Researcher: The site on this GYD domain protein from the Terrabacteria group is a helical surface where alanines, a tyrosine and a leucine lie among charged side chains. A nanobody has to cover the nonpolar parts without stranding charges away from water.

The target is: MAKFLYHGRYTQAGFQGVVKEGFGAREAYIRTLAESVGGKVEAFYWAYGQDDVIVLVDAEPSAAAAISLSVNQSGSVQLSTTALLTAAEMDEARTRLPDYRAPGA

The starting binder is: DVQLVESGGGLVQAGGSLRLSCAASGFTIRDYYMYWGRQAPGKGREWVSGILPKNGGAAYASSVKGRFTISRDNAKNTLYLQMNNLKPEDTALYYCARMGDLDDDDGAVYWGQGTQVTVSS

In silico complex, binder last:
């Protein structure tokens, strides 16, 4: 299980559909979709900003990818997915830093 | 005409069970996302459980997971909610709903009148 942040921006047609369905109904559907592949919705919010919806999900990486693939193929919403790490995971990562040379440096 | 008719509600003691039915007409339930919601007195509507079209993948609100089971009988065009180990907190008007179809119904959600479930302690 890992943690993923989904954030999306609806197309005009997609957003018109959400308005007609109701935001509660769309949220219920998204929760069902995530759980059908073993994901657990930890938080779900509609947003007024660059994105229209923000969802935090616990899932296996392949399940998280399945959600993204299915949603993005619909053409109704552009969904971005960010894998998240805890501070402890980042502390482990900092013990494994490789040497890196910047271009032209 | 799309119509949803719930039945199976009633008065039950805590720890008991009920099975709710939602008879659908005017569409094929297998082809739509179907769900149960509930509204307790003085509270807003709460999503309880939903079932995906076709493959039937189901999900549950955390408050009912492990106790409630959503199912459907495609031959009878009927949605069910098996409610076990009922608690007084489950007291509510239960309704079934069909998510809208953007191709056909401009996205409108259809829902029934509901069936009352009352759980006494």
């Amino acid at each position: 299980m890992a943690k993923f942040l989904y954030h999306g921006r609806y197309t005009q047609a997609g957003f018109q559909g959400v308005v007609k369905e109701g935001f509660g109904a769309r949220e219920a559907y998204i929760r069902t979709l995530a759980e059908s592949v073993g994901g657990k919705v930890e938080a779900f919010y509609w947003a007024y900003g660059q994105d229209d919806v923000i969802v935090l999900v616990d899932a296996e990486p392949s399940a998280a990818a399945a959600i993204s693939l299915s949603v993005n193929q619909s053409g109704s919403v552009q969904l971005s997915t960010t894998a998240l790490l805890t501070a402890a995971e980042m502390d482990e990562a900092r013990t494994r830093l490789p040497d890196y040379r910047a271009p032209g440096a | 005409d799309v119509q949803l008719v719930e039945s199976g509600g009633g008065l039950v003691q805590a720890g008991g069970s009920l099975r709710l039915s939602c008879a659908a007409s005017g569409f094929t339930i297998r082809d739509y996302y179907m769900y149960w919601g509930r509204q307790a007195p003085g509270k807003g509507r709460e999503w309880v459980s939903g079932i995906l079209p076709k493959n039937g993948g189901a999900a549950y609100a955390s408050s009912v997971k492990g106790r409630f089971t959503i199912s459907r009988d495609n031959a009878k065009n009927t949605l069910y909610l098996q409610m076990n180990n009922l608690k007084p907190e489950d007291t509510a008007l239960y309704y079934c709903a069909r998510m809208g179809d953007l191709d056909d119904d401009d996205g409108a959600v259809y829902w029934g009148q509901g069936t009352q479930v009352t759980v006494s302690s």

Modeller: The structures and binding effects here are computed predictions, and experiments might show something different. Numbering is sequential along each chain, not by an antibody scheme. Each mutant is compared with the parent sequence, the best design so far. The starting binder has no reliable pose, so its contacts are unknown.

Researcher: What happens to predicted affinity when the binder takes Tyr33 to Met in CDR1 and Gly57 to Asn in CDR2?

Modeller: Predicted affinity falls, so the parent sequence stays. Any placement on the target remains tentative, and contacts cannot explain the loss.

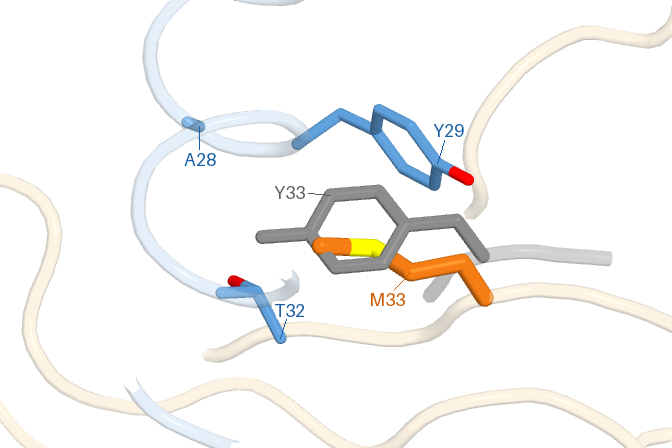
Tyr33 to Met with target Ala28, Tyr29 and Thr32, showing the old side chain in gray, the new in orange and target residues in blue. In every panel, a dashed line is a polar contact in that particular model; the text follows the consensus of the predictions, so the two can differ.

Researcher: Do Leu52 to Lys and Ala59 to His, both in CDR2, compromise recognition?

Modeller: Yes, modelled recognition suffers, still without a settled pose. Neither is kept.

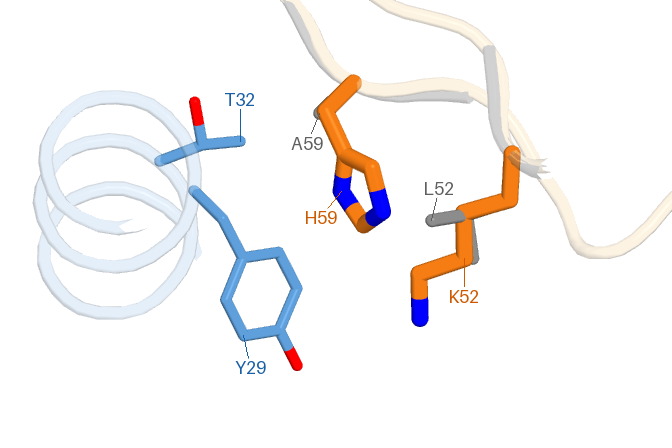
Leu52 to Lys and Ala59 to His with target Tyr29 and Thr32, the old binder overlaid on the new pose.

Researcher: Does Ala59 to Asn, with Gly107 to Tyr in CDR3, weaken binding?

Modeller: It is predicted to, and both are dropped. The interface remains undefined.

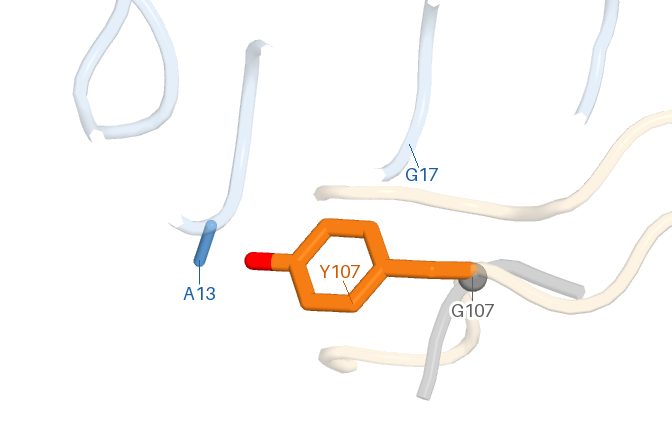
Gly107 to Tyr with target Ala13 and Gly17, the old binder overlaid on the new pose.

Researcher: Does the mutant combining Tyr33 to Trp with Leu102 to His in CDR3 enhance binding?

Modeller: No, it reduces computed binding and is set aside, with no dependable contacts to interpret.

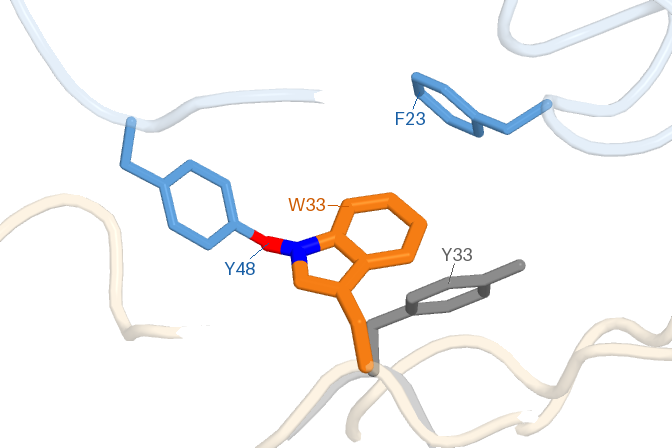
Tyr33 to Trp with target Phe23 and Tyr48, the old binder overlaid on the new pose.

Researcher: What happens to affinity with Asp106 to Phe in CDR3?

Modeller: It is expected to fall, so aspartate stays. Trading this charge for an aromatic ring does not settle the pose.

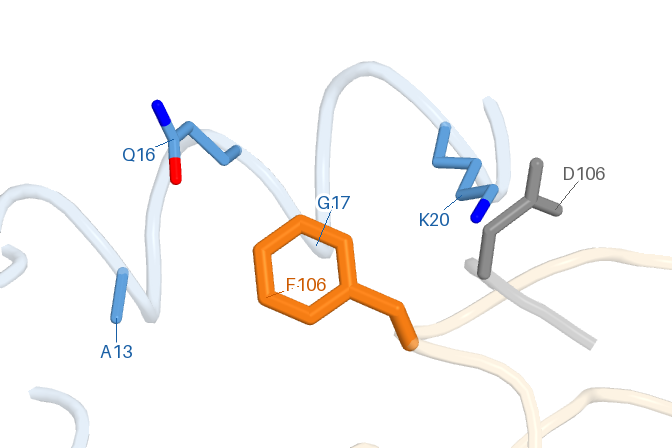
Asp106 to Phe with target Ala13, Gln16, Gly17 and Lys20.

Researcher: Do Tyr35 to Ser in CDR1 and Gly50 to Asp in CDR2 compromise recognition?

Modeller: Yes, predicted recognition worsens, and both are discarded. The placement is too uncertain to say why.

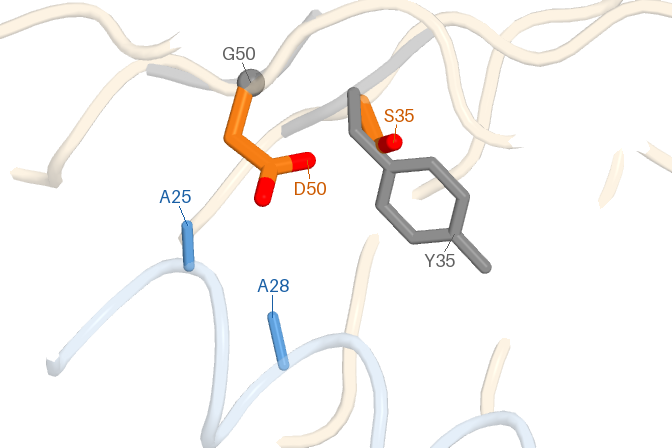
Gly50 to Asp and Tyr35 to Ser with target Ala25 and Ala28, the old binder overlaid on the new pose.

Researcher: Does Gly56 to Asn in CDR2, with Gly107 to Ala and Ala108 to Phe in CDR3, weaken binding?

Modeller: Yes, modelled binding weakens, again without a trustworthy pose. The starting binder remains the parent sequence.

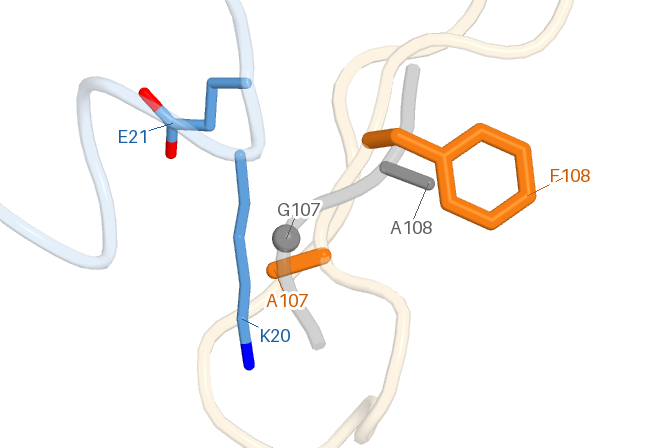
Gly107 to Ala and Ala108 to Phe with target Lys20 and Glu21.

Researcher: Does the CDR3 mutant with Met99 to Leu and Val109 to Thr enhance binding?

Modeller: Yes, predicted binding improves greatly, and both are carried forward. A defined pose appears, with binder Leu99 against target Glu21, Ala25 and Tyr29. Binder Thr109 hydrogen-bonds to the backbone of target Glu21 and also touches Ala25. Branched leucine may fit this patch better than flexible methionine, while threonine offers a hydroxyl in a valine-like shape. Their contributions cannot be separated.

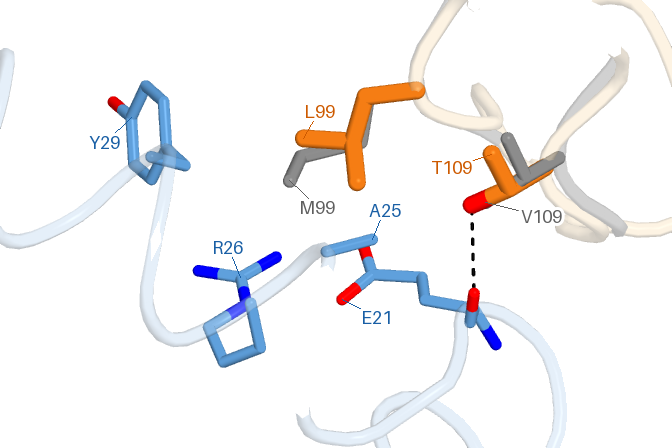
Met99 to Leu and Val109 to Thr with target Glu21, Ala25, Arg26 and Tyr29.

Researcher: Binder Leu102 only grazes target Lys20. What happens to affinity with Leu102 to Gln?

Modeller: Predicted affinity rises, and Gln102 joins the parent sequence. It makes no steady target contact in this mutant, so contacts do not explain the gain. A polar side chain may simply suit a position with so little to bury against.

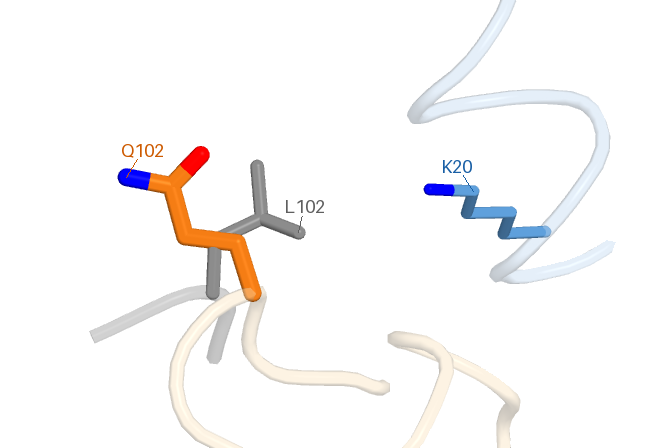
Leu102 to Gln with target Lys20.

Researcher: Binder Leu99 meets target Glu21, Ala25 and Tyr29, and binder Thr109 bonds to that glutamate's backbone. Do Leu99 to Met and Thr109 to Ala compromise recognition?

Modeller: Yes, modelled recognition is severely compromised, and neither is kept. The pose becomes uncertain again, suggesting that the leucine, the threonine or both help to hold it.

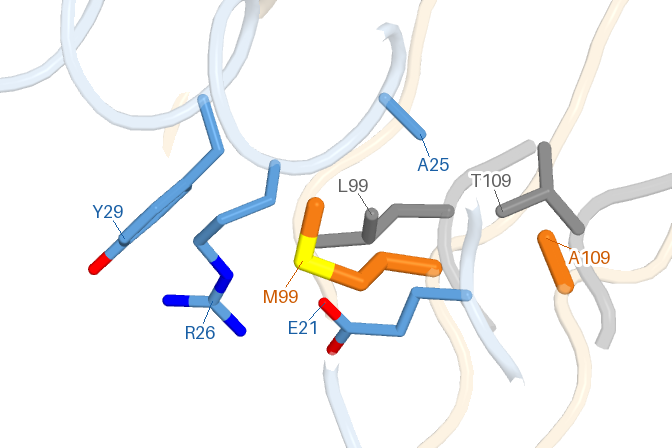
Leu99 to Met and Thr109 to Ala with target Glu21, Ala25, Arg26 and Tyr29.

Researcher: Binder Ala108 just brushes target Lys20 and Glu21. Does Ala108 to Tyr weaken binding?

Modeller: No, predicted binding looks about the same, and the parent sequence stays. The tyrosine rests against target Lys20, but that contact apparently adds little by itself.

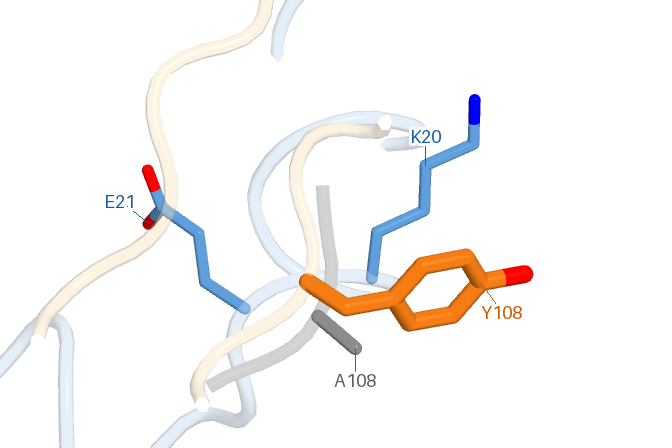
Ala108 to Tyr with target Lys20 and Glu21.

Researcher: Binder Tyr35 lies against target Ala25 and Ala28, and binder Gly57 scarcely reaches target Thr32. Does combining Tyr35 to Met, Gly57 to Ser and Ala108 to Tyr enhance binding?

Modeller: Yes, computed binding improves, and all three are carried forward. Binder Met35 touches target Ala25, Ser57 meets target Ser36, and Tyr108 rests on target Lys20. Some contacts go: framework Trp47 leaves target Arg31, binder Thr109 leaves target Ala25, and binder Gly107 loses its backbone hydrogen bond with target Glu21. Since Tyr108 alone changes little, the gain probably involves Met35, Ser57 or the combination.

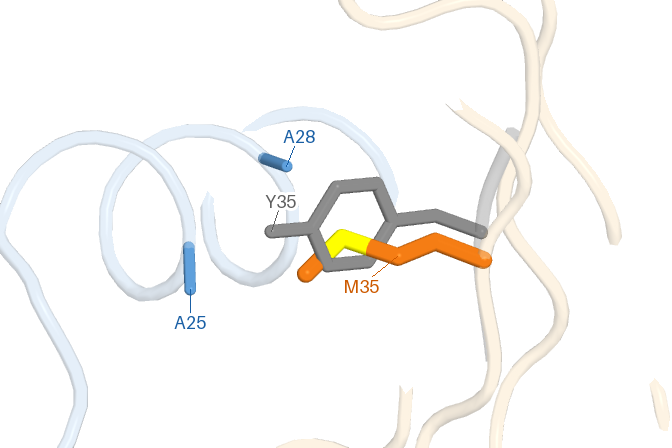
Tyr35 to Met with target Ala25 and Ala28.

Researcher: Binder Leu52 nestles against target Tyr29, Thr32 and Leu33. What happens to affinity with Leu52 to Ala?

Modeller: Predicted affinity falls sharply, so leucine stays. The alanine has no lasting target contact, and the binder sits differently. A methyl group is probably too short to cover this largely nonpolar patch.

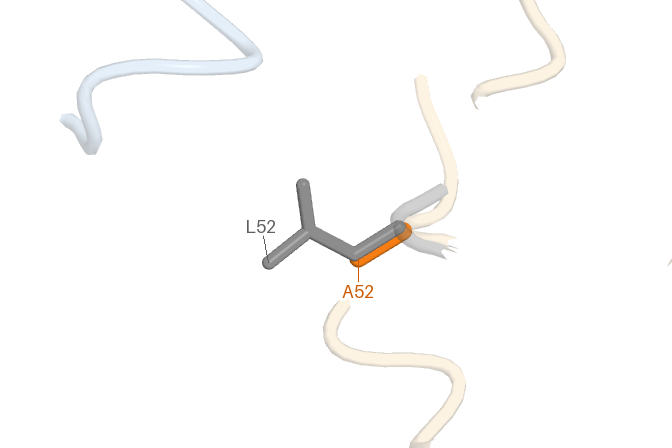
Leu52 to Ala, the old binder overlaid on the new pose, with no target residue close enough to draw.

Researcher: In CDR2, Ala58 lightly touches target Thr32 and Glu35, while binder Leu99 still covers target Glu21, Ala25 and Tyr29. Do Ala58 to His and Leu99 to Asp compromise recognition?

Modeller: Yes, predicted recognition is far worse, and both are dropped. Binder His58 only skims target Thr32. Binder Asp99 loses target Ala25 and Tyr29 and puts its negative charge beside target Glu21. Repulsion and lost packing plausibly outweigh binder Gly107 regaining its backbone hydrogen bond, though the histidine may also contribute.

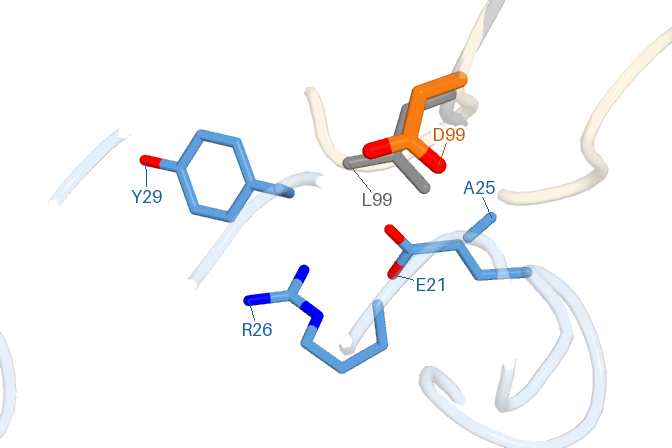
Leu99 to Asp with target Glu21, Ala25, Arg26 and Tyr29.

Researcher: Binder Tyr33 lies across target Ala28, Tyr29 and Thr32, hydrogen-bonding to Thr32 and the Ala28 backbone. Binder Ala59 sits against target Thr32 and Glu35, and binder Leu99 is as before. Do Tyr33 to Arg, Ala59 to Leu and Leu99 to Gln weaken binding?

Modeller: Yes, modelled binding weakens greatly, and none is kept. In an altered pose, binder Arg33 forms a salt bridge with target Glu35, Leu59 meets target Tyr29, Thr32, Leu33 and Ser36, and binder Gln99 has no steady partner. The new contacts seem unable to replace the old, but no single mutation can be blamed.

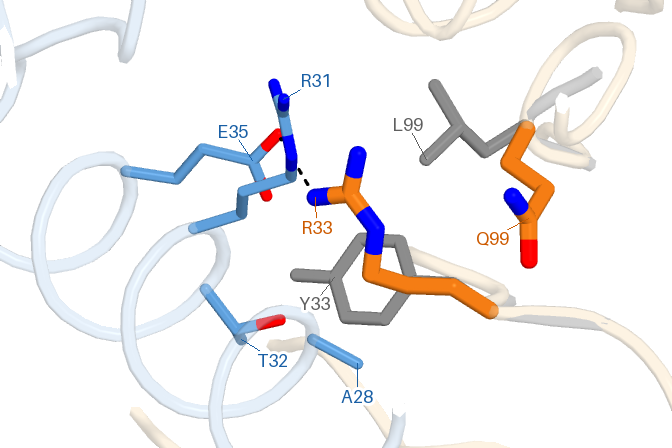
Tyr33 to Arg and Leu99 to Gln with target Ala28, Arg31, Thr32 and Glu35, the old binder overlaid on the new pose.

Researcher: Binder Leu99 keeps the same partners, and binder Thr109 touches target Glu21 and bonds to its backbone. Does the mutant with Leu99 to Met and Thr109 to Val enhance binding?

Modeller: No, restoring these starting residues reduces predicted binding, so the parent sequence stays. Methionine touches the same target residues as leucine, and valine still meets target Glu21 but lacks the hydrogen bond. That loss is a likely cause, although methionine may also fit less well. A new backbone hydrogen bond from binder Asp106 to target Lys20 apparently does not compensate.

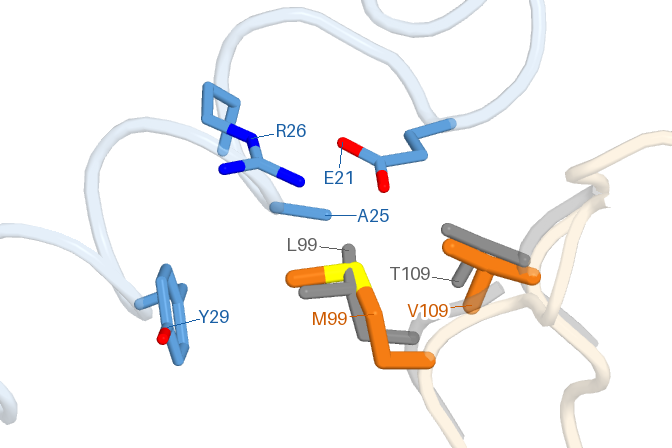
Leu99 to Met and Thr109 to Val with target Glu21, Ala25, Arg26 and Tyr29.

Researcher: Binder Ala59 rests against target Thr32 and Glu35. What happens to affinity with Ala59 to Asn alone?

Modeller: Computed affinity falls steeply, so alanine stays. Asparagine keeps both contacts and adds a hydrogen bond to target Glu35, and the backbone of binder Asp106 bonds to target Lys20. These contacts do not explain the loss. A larger residue may crowd the helix, which would fit the earlier mutants with histidine, asparagine or leucine here, although those carry other mutations too.

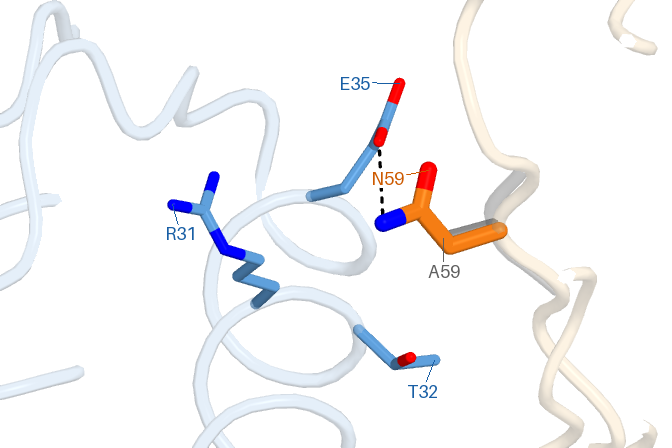
Ala59 to Asn with target Arg31, Thr32 and Glu35.

Researcher: Which design is best overall?

Modeller: The one carrying Tyr35 to Met, Gly57 to Ser, Met99 to Leu, Leu102 to Gln, Ala108 to Tyr and Val109 to Thr. It is predicted to bind far better than the start, with a confidently modelled interface.

Its sequence is: DVQLVESGGGLVQAGGSLRLSCAASGFTIRDYYMMWGRQAPGKGREWVSGILPKNGSAAYASSVKGRFTISRDNAKNTLYLQMNNLKPEDTALYYCARLGDQDDDDGYTYWGQGTQVTVSS

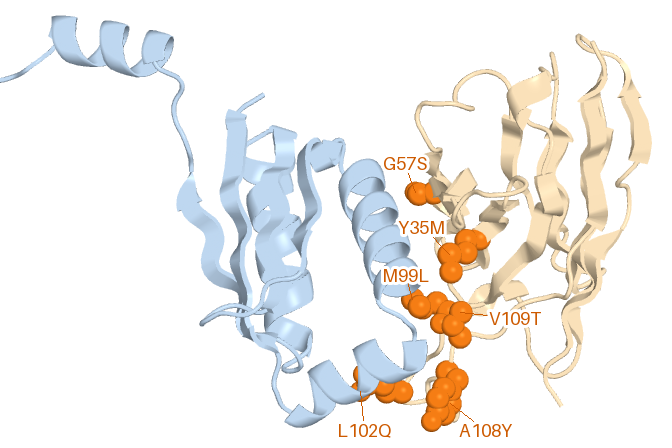
The whole final complex, with the target pale blue, the binder pale orange and side chains that differ from the start as orange spheres.

Researcher: What does this target want from a binder?

Modeller: The predictions favor nonpolar cover around target Tyr29, from binder Leu52 toward target Thr32 and Leu33, and from binder Leu99 toward target Glu21 and Ala25. They favor pairing Leu99 with Thr109, which hydrogen-bonds to the target backbone, and keeping a small alanine at binder position 59. Binder Tyr33 supplies both packing and hydrogen bonds, though no mutant isolates its role.

Around these, binder Met35 and Trp47 cover target Ala25 and Ala28, while binder Ser57, Gln102 and Tyr108 meet target Ser36, Gly17 and Lys20 respectively in the final complex. The predictions disfavor shortening Leu52, putting asparagine at binder position 59 and, with less certainty, placing a negative charge beside target Glu21. An extra hydrogen bond or salt bridge does not by itself mean better predicted binding.